# Fitting a minibinder to a tetratricopeptide repeat protein

How does a small protein cover a greasy surface without stranding the polar groups beside it? That was the problem posed by a tetratricopeptide repeat protein from Erysipelothrix aquatica, where the site mixed isoleucine, leucine and aromatic side chains with arginine and histidine. Burying hydrocarbon is generally favorable, but a polar group stripped of water needs a new partner.

Target sequence, possibly one domain of the protein: MNHFETEISQTRQLLESRAYNQAHHFVSQLIVQNPYAAIPQNLLAVVLDAMGDSELALIHFRIAWILEPQSRVVNYNLSLLDSHFRTKKYALTPADCAVEHTLSSVRLEKHGNVSIIVPIHRSPSLFNR

Starting minibinder, 63 residues: MVKISEEEEKRYIKEIKEEFKKYLEKHPSLKDDPKLAFIEFLKHMKSLSPGMLYVAYKIKKEL

Predicted structure:
Amino acid sequence: MNHFETEISQTRQLLESRAYNQAHHFVSQLIVQNPYAAIPQNLLAVVLDAMGDSELALIHFRIAWILEPQSRVVNYNLSLLDSHFRTKKYALTPADCAVEHTLSSVRLEKHGNVSIIVPIHRSPSLFNR
Amino acid sequence: MVKISEEEEKRYIKEIKEEFKKYLEKHPSLKDDPKLAFIEFLKHMKSLSPGMLYVAYKIKKEL
Repeated sequence: MNHFETEISQTRQLLESRAYNQAHHFVSQLIVQNPYAAIPQNLLAVVLDAMGDSELALIHFRIAWILEPQSRVVNYNLSLLDSHFRTKKYALTPADCAVEHTLSSVRLEKHGNVSIIVPIHRSPSLFNR
Repeated sequence: MVKISEEEEKRYIKEIKEEFKKYLEKHPSLKDDPKLAFIEFLKHMKSLSPGMLYVAYKIKKEL
């Protein structure tokens, strides 16, 4: 099973070097090759947002969610997009699903058709009981 | 927490399926792969509320 580790690393490198057109082309080809995989859609959404097209980014985050509704990465990114805060550090991997310094971990909960991020402090049993 | 009523769900199913049918009429070559066709169709949805997104997922599962 291809987990896209190399492709994620390449996309991150292109984004870090601000080579947005190259990133867009690379991920677009990845989608053509893997049309049912959620990860390429999530990557394209992140690239589109970096290019300033947040409306189109949302479309591709949603496609990623429909392909893999239990993806921690995609649900995390969707929760950021719906927030009123402008700090948007979208995740490419589960390790990127960071929380603010006041939170020790984040747990995704499914509430009907929408997953939300639930903050978990380092004293977890009392907070999440 | 996002909840939709049974009535809202039925309405969203009808709306999305009608629009998907129109899309397939314009792109008849996609009828051979309805799952891919639906993914391509989603690129053209104007907006998807959380409730409509859930319904779109349910429709995709049927394909």

Nothing here was measured: the structures were computed, and every effect on binding was a prediction drawn from those models. A script chose the edits, all on the binder, and each variant was built on and compared with the best design so far, called the parent.

## 1. p.Ile39Phe

The edit p.Ile39Phe was predicted to be strongly deleterious. In the parent, Ile39 on the binder's third helix lay against target Tyr36 and Leu67. With phenylalanine, no reliable binding arrangement emerged. Both residues are hydrophobic, so the likely difficulty was shape: a broad, rigid ring may not fit where a compact branched chain did.

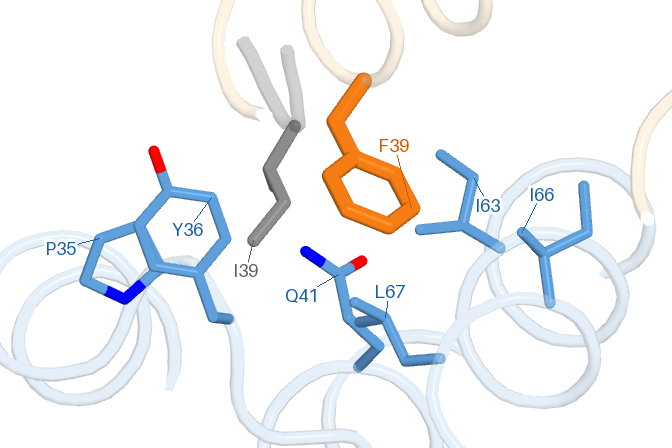
The p.Ile39Phe edit near target Tyr36, Ile63, Ile66 and Leu67, with the old side chain gray, the new one orange and target residues blue. These views use one predicted model apiece and draw its polar contacts as dashes; a bond that most other predictions lack is treated as absent in the text.

## 2. p.Tyr57Phe

With p.Tyr57Phe, predicted affinity fell sharply. Tyr57, on the binder's fourth helix, had rested against target Trp65, Ile66 and Pro69, whereas the variant could not be placed with confidence. Only a hydroxyl had been removed. That suggested the hydroxyl mattered, although no hydrogen bond to the target accounted for it.

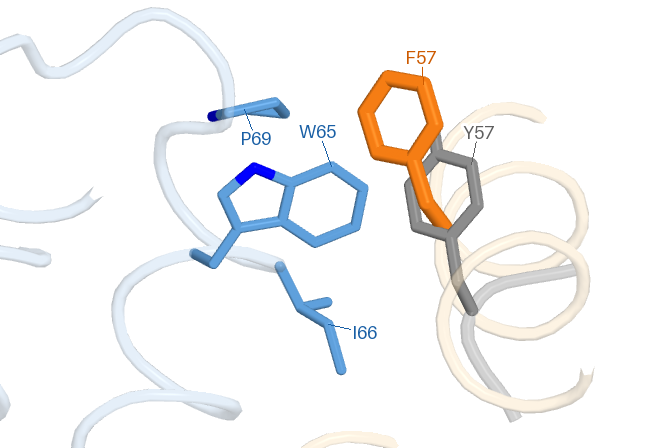
The p.Tyr57Phe edit beside target Trp65, Ile66 and Pro69.

## 3. p.Val2Thr

The p.Val2Thr variant was predicted to be neutral. Neither residue, in the binder's opening loop, kept up a contact with the target. Binder Met1 and Lys3 did reach target Ile116 and His111, respectively, but to no evident advantage, and the parent was kept.

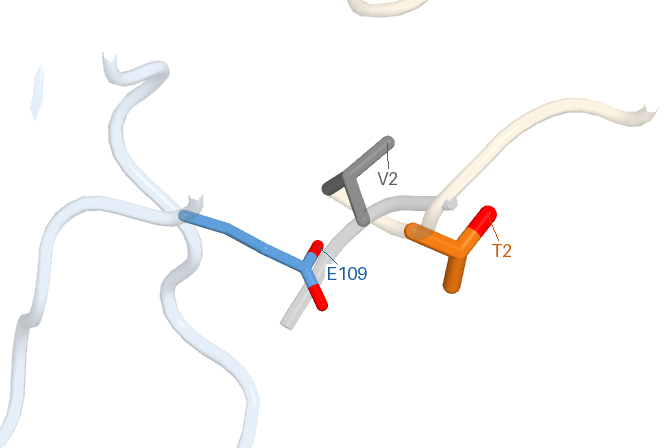
The p.Val2Thr edit near target Glu109, with the old binder laid onto the new pose.

## 4. p.Leu53Tyr/p.Lys60Arg

Together, p.Leu53Tyr/p.Lys60Arg brought a large fall in predicted affinity. Both positions lay on the fourth helix, where Leu53 had nestled against target Arg62, Trp65 and Ile66, and Lys60 against Ile66. The variant had no convincing placement. Tyrosine may have crowded the leucine's space, or arginine's broad charged tip may have suited Ile66 poorly; the pair could not distinguish these possibilities.

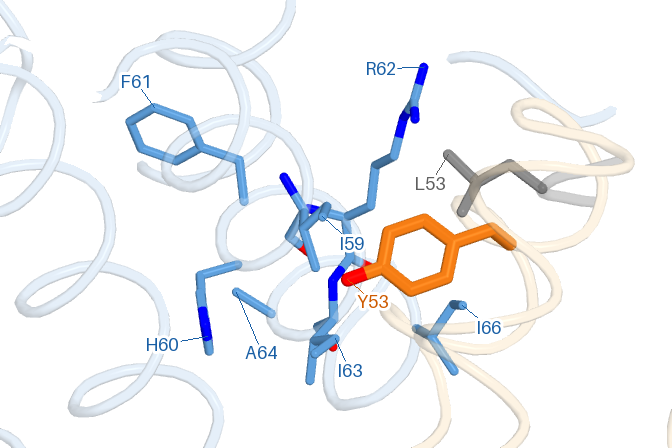
The p.Leu53Tyr edit near target Arg62, Ile63 and Ile66, with the variant laid onto the parent's pose.

## 5. p.Tyr57Gln

A strongly deleterious effect was predicted for p.Tyr57Gln. The binder shifted, yet glutamine still met target Trp65, Ile66 and Pro69, and binder Lys60 gained contact with target Leu67. Keeping the same neighbors was evidently insufficient. A flexible amide probably covered this nonpolar patch less well than tyrosine's flat face.

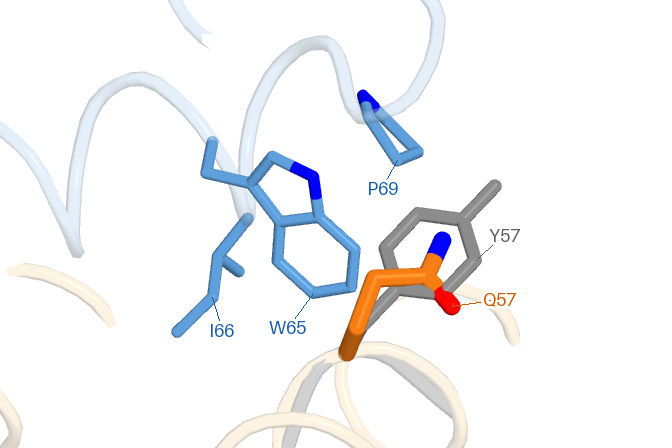
The p.Tyr57Gln edit beside target Trp65, Ile66 and Pro69, with the old binder laid onto the new pose.

## 6. p.Leu42Lys

Predicted affinity dropped steeply with p.Leu42Lys. From the third helix, Leu42 had pressed against target Ile63 and Ile66, and with lysine the model found no dependable complex. Isoleucines offer nothing to compensate a buried charge, which plausibly explained the loss.

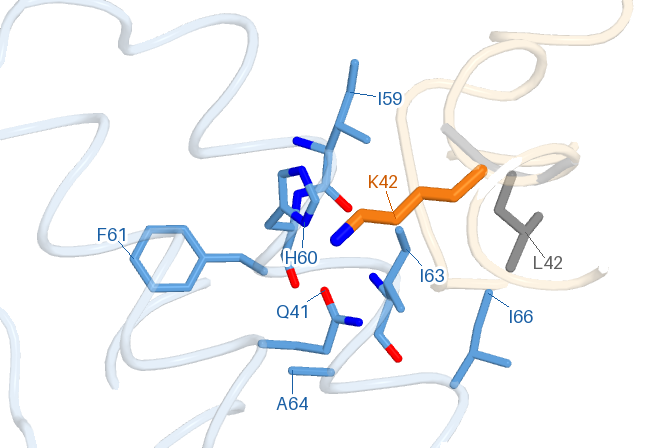
The p.Leu42Lys edit near target Ile59, Ile63 and Ile66, with the variant laid onto the parent's pose.

## 7. p.Asp33Asn

The edit p.Asp33Asn was predicted to be beneficial, and this variant became the parent. In the loop before the third helix, asparagine kept the hydrogen bond that aspartate had made to target Tyr36, while the binder's position shifted. A neutral amide may have been cheaper to pull out of water than a carboxylate, though the contacts themselves did not reveal the reason.

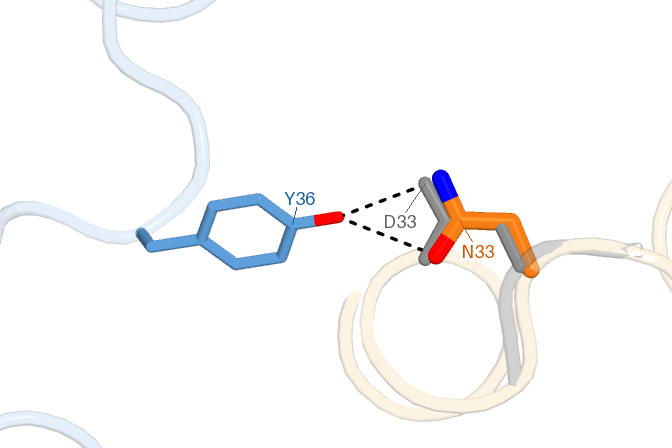
The p.Asp33Asn edit beside target Tyr36, with the old binder laid onto the new pose.

## 8. p.Tyr57Met

For p.Tyr57Met, the prediction was strongly deleterious. Tyrosine's contacts with target Trp65, Ile66 and Pro69 gave way to an uncertain complex. Phenylalanine had offered a ring, glutamine polarity and methionine flexible hydrophobic bulk, and none sufficed. The position seemed to require tyrosine's particular combination of ring and hydroxyl.

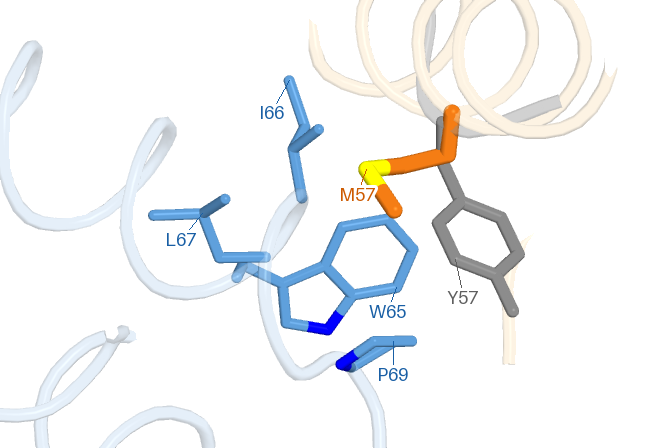
The p.Tyr57Met edit near target Trp65, Ile66, Leu67 and Pro69, with the variant laid onto the parent's pose.

## 9. p.Ala56Pro

Introducing p.Ala56Pro lowered predicted affinity greatly. Ala56 had only grazed target Ile66, but the variant lacked any trustworthy placement. Proline cannot donate the backbone hydrogen bond a helix needs, so it probably distorted the fourth helix between binder Leu53 and Tyr57.

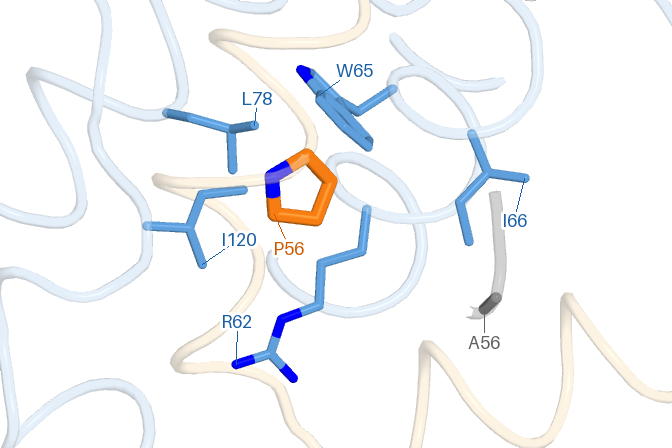
The p.Ala56Pro edit near target Arg62, Trp65 and Ile66, with the variant laid onto the parent's pose.

## 10. p.Leu48Met

Predicted affinity rose with p.Leu48Met, which was carried forward. In the loop before the fourth helix, both residues lay against target Arg62 and hydrogen-bonded to it through the backbone. The binder shifted without this residue changing partners. Perhaps unbranched methionine followed the arginine's hydrocarbon stem more comfortably.

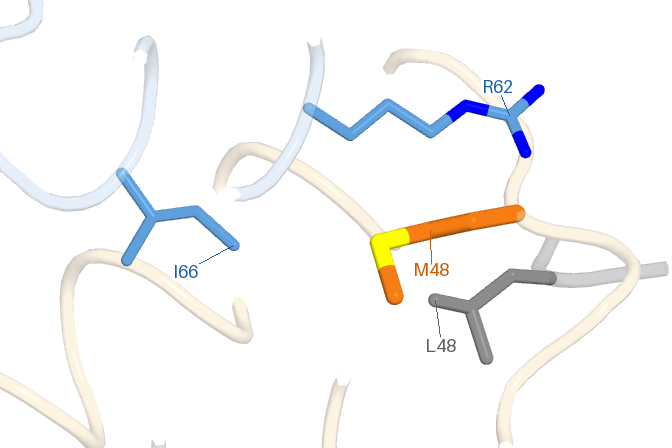
The p.Leu48Met edit beside target Arg62 and Ile66.

## 11. p.Ile13Glu/p.Met52Glu

The pair p.Ile13Glu/p.Met52Glu was predicted to be beneficial and gave the new parent. Neither position, on the first and fourth helices respectively, held a steady target contact before or after. However, the binder moved, bringing its Tyr54 onto target Ile116 and its Tyr57 onto target Leu108. The benefit may therefore have been indirect, and it could not be assigned to either glutamate.

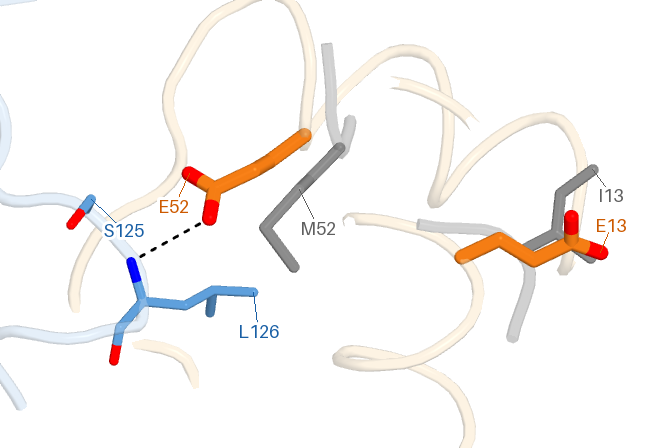
The p.Ile13Glu/p.Met52Glu edits, with target Ser125 and Leu126 drawn.

## 12. p.Ser47Val/p.Glu52Gln

With p.Ser47Val/p.Glu52Gln, predicted affinity fell. Loop residue Ser47 had skimmed target Arg62, and valine skimmed Arg62 and Asn128, while position 52 still had no lasting partner. The binder shifted and lost the contacts of its Tyr54 with target Ile116 and its Tyr57 with target Leu108. Those losses might explain the decline, but either edit could have caused them.

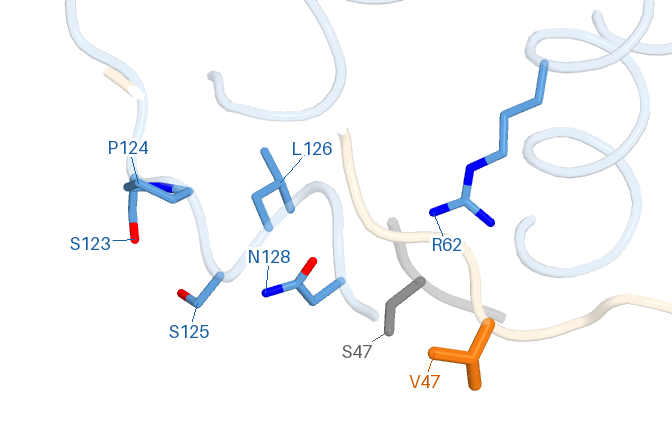
The p.Ser47Val edit near target Arg62, Leu126 and Asn128.

## 13. p.Leu53Gln

A neutral effect was predicted for p.Leu53Gln, so leucine stayed. Glutamine kept the contacts with target Arg62 and Trp65, gave up Ile66 and added a hydrogen bond to Arg62. Meanwhile, binder Ala56 settled against target Ile66. The new interactions apparently offset the lost packing, suggesting that this position could accept a modestly sized polar residue with a partner nearby.

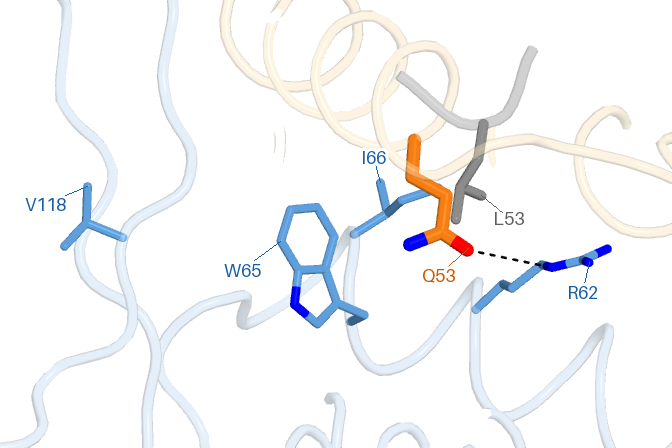
The p.Leu53Gln edit near target Arg62, Trp65, Ile66 and Val118.

## 14. p.Lys43Ala

The edit p.Lys43Ala was predicted to be strongly deleterious. Lys43 had extended from the third helix to lie against target His60, whereas alanine only brushed Ile59, His60 and Ile63. The binder shifted, and target Arg62 lost both a backbone hydrogen bond from binder Lys46 and its packing with binder Met48. Lysine's long side chain may thus have helped position the neighboring loop.

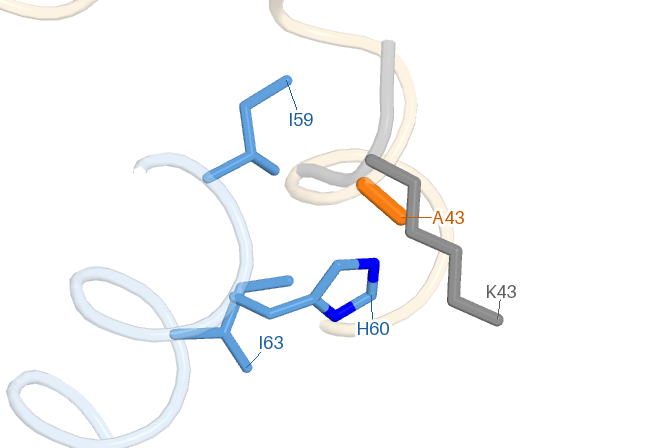
The p.Lys43Ala edit beside target Ile59, His60 and Ile63.

## 15. p.Met45Val/p.Lys60Tyr

Predicted affinity rose with p.Met45Val/p.Lys60Tyr, and both edits were kept. Loop position 45 remained marginal, with methionine glancing off target Ile59 and Arg62, and valine off Ile59 and Leu126. Where Lys60 had met target Ile66, tyrosine covered Ile66 and Leu67. As the binder shifted, its Lys35 left target Tyr36 and its Tyr57 left target Leu108. An aromatic ring on aliphatic side chains was a plausible source of the gain, but neither edit was tested alone.

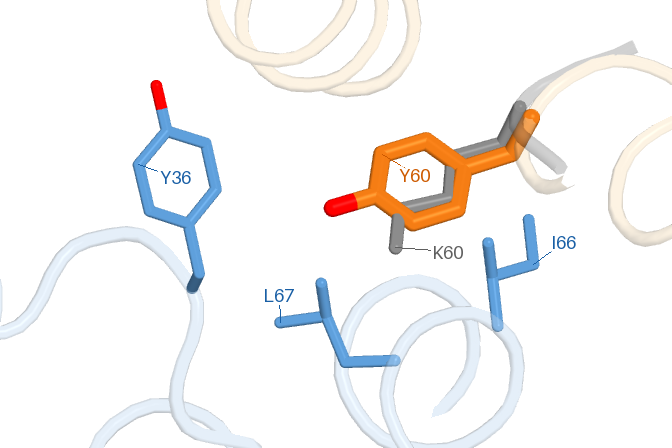
The p.Lys60Tyr edit near target Tyr36, Ile66 and Leu67.

## 16. p.Glu15Ile

Predicted affinity held steady with p.Glu15Ile. Glutamate on the first helix had scarcely reached target Phe127, while isoleucine made fuller contact as the binder shifted. The pairing was chemically reasonable but perhaps too peripheral to matter, and it was not retained.

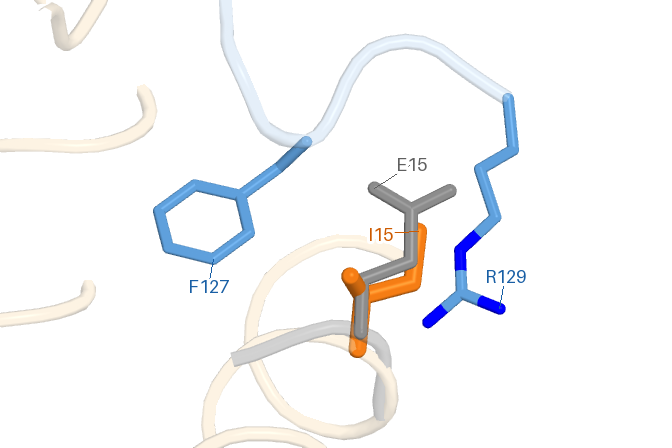
The p.Glu15Ile edit near target Phe127 and Arg129.

## 17. p.Ile16Tyr

The p.Ile16Tyr variant was predicted to be neutral, leaving the parent in place. Ile16, also on the first helix, had lightly touched target Leu126 and Phe127. After a shift in the complex, tyrosine had no persistent partner, so those light contacts seemed dispensable.

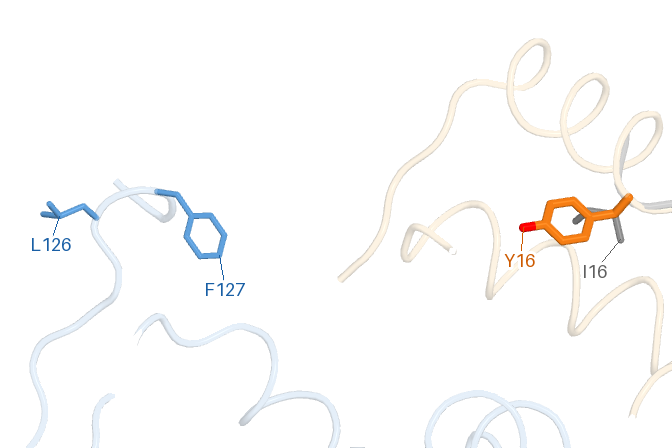
The p.Ile16Tyr edit near target Leu126 and Phe127.

## 18. p.Glu52Met

The reversion p.Glu52Met left predicted affinity essentially unchanged, and glutamate stayed. In this parent, Glu52 had come to rest against target Leu126; with methionine, the binder shifted and that contact disappeared. Neither the contact nor the charge appeared essential in this background, a reason not to credit Glu52 alone for the earlier gain.

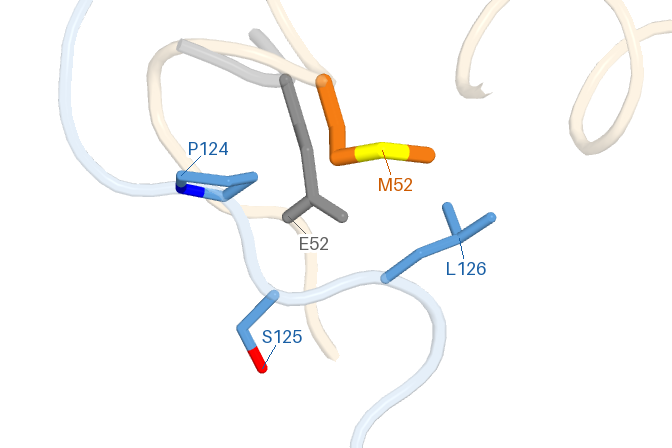
The p.Glu52Met edit near target Pro124, Ser125 and Leu126.

## What the predictions favored

The best design overall came from variant 15 and carried p.Ile13Glu/p.Asp33Asn/p.Met45Val/p.Leu48Met/p.Met52Glu/p.Lys60Tyr. Its interface was modelled with confidence, and it was predicted to bind far better than the starting design.

Final sequence: MVKISEEEEKRYEKEIKEEFKKYLEKHPSLKDNPKLAFIEFLKHVKSMSPGELYVAYKIYKEL

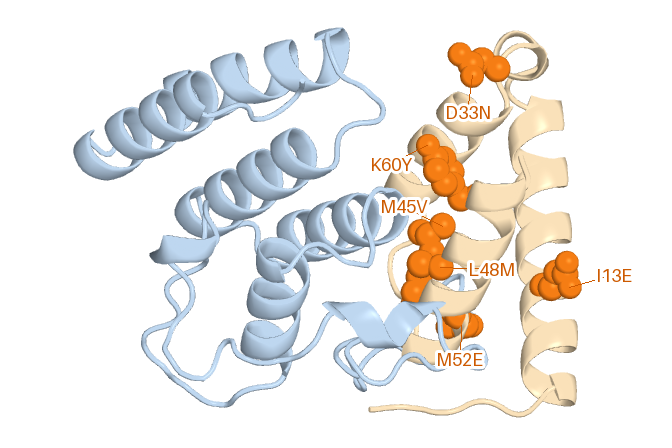
The whole final complex, with the target pale blue, the binder pale orange and side chains that differ from the start as orange spheres.

The predictions favored close nonpolar coverage of target Ile63, Trp65, Ile66 and Leu67. On the binder, that meant branched aliphatic side chains at 39 and 42, and specifically tyrosine at 57. Position 53 accepted leucine or a hydrogen-bonding glutamine. Tyrosine at 60 suited target Ile66 and Leu67, although its support came from a paired edit.

Around that core, the models favored neutral Asn33 bonding to target Tyr36, with binder Leu36 alongside, and the long Lys43 against target His60. Binder Lys46 and Met48 held target Arg62 through backbone hydrogen bonds, with methionine preferred over leucine at 48. Edits at binder positions 2, 15 and 16 made little predicted difference.

The changes to avoid, according to these predictions, were a bulky ring at 39, a positive charge at 42, a short side chain at 43, proline at 56, and phenylalanine, glutamine or methionine in place of Tyr57.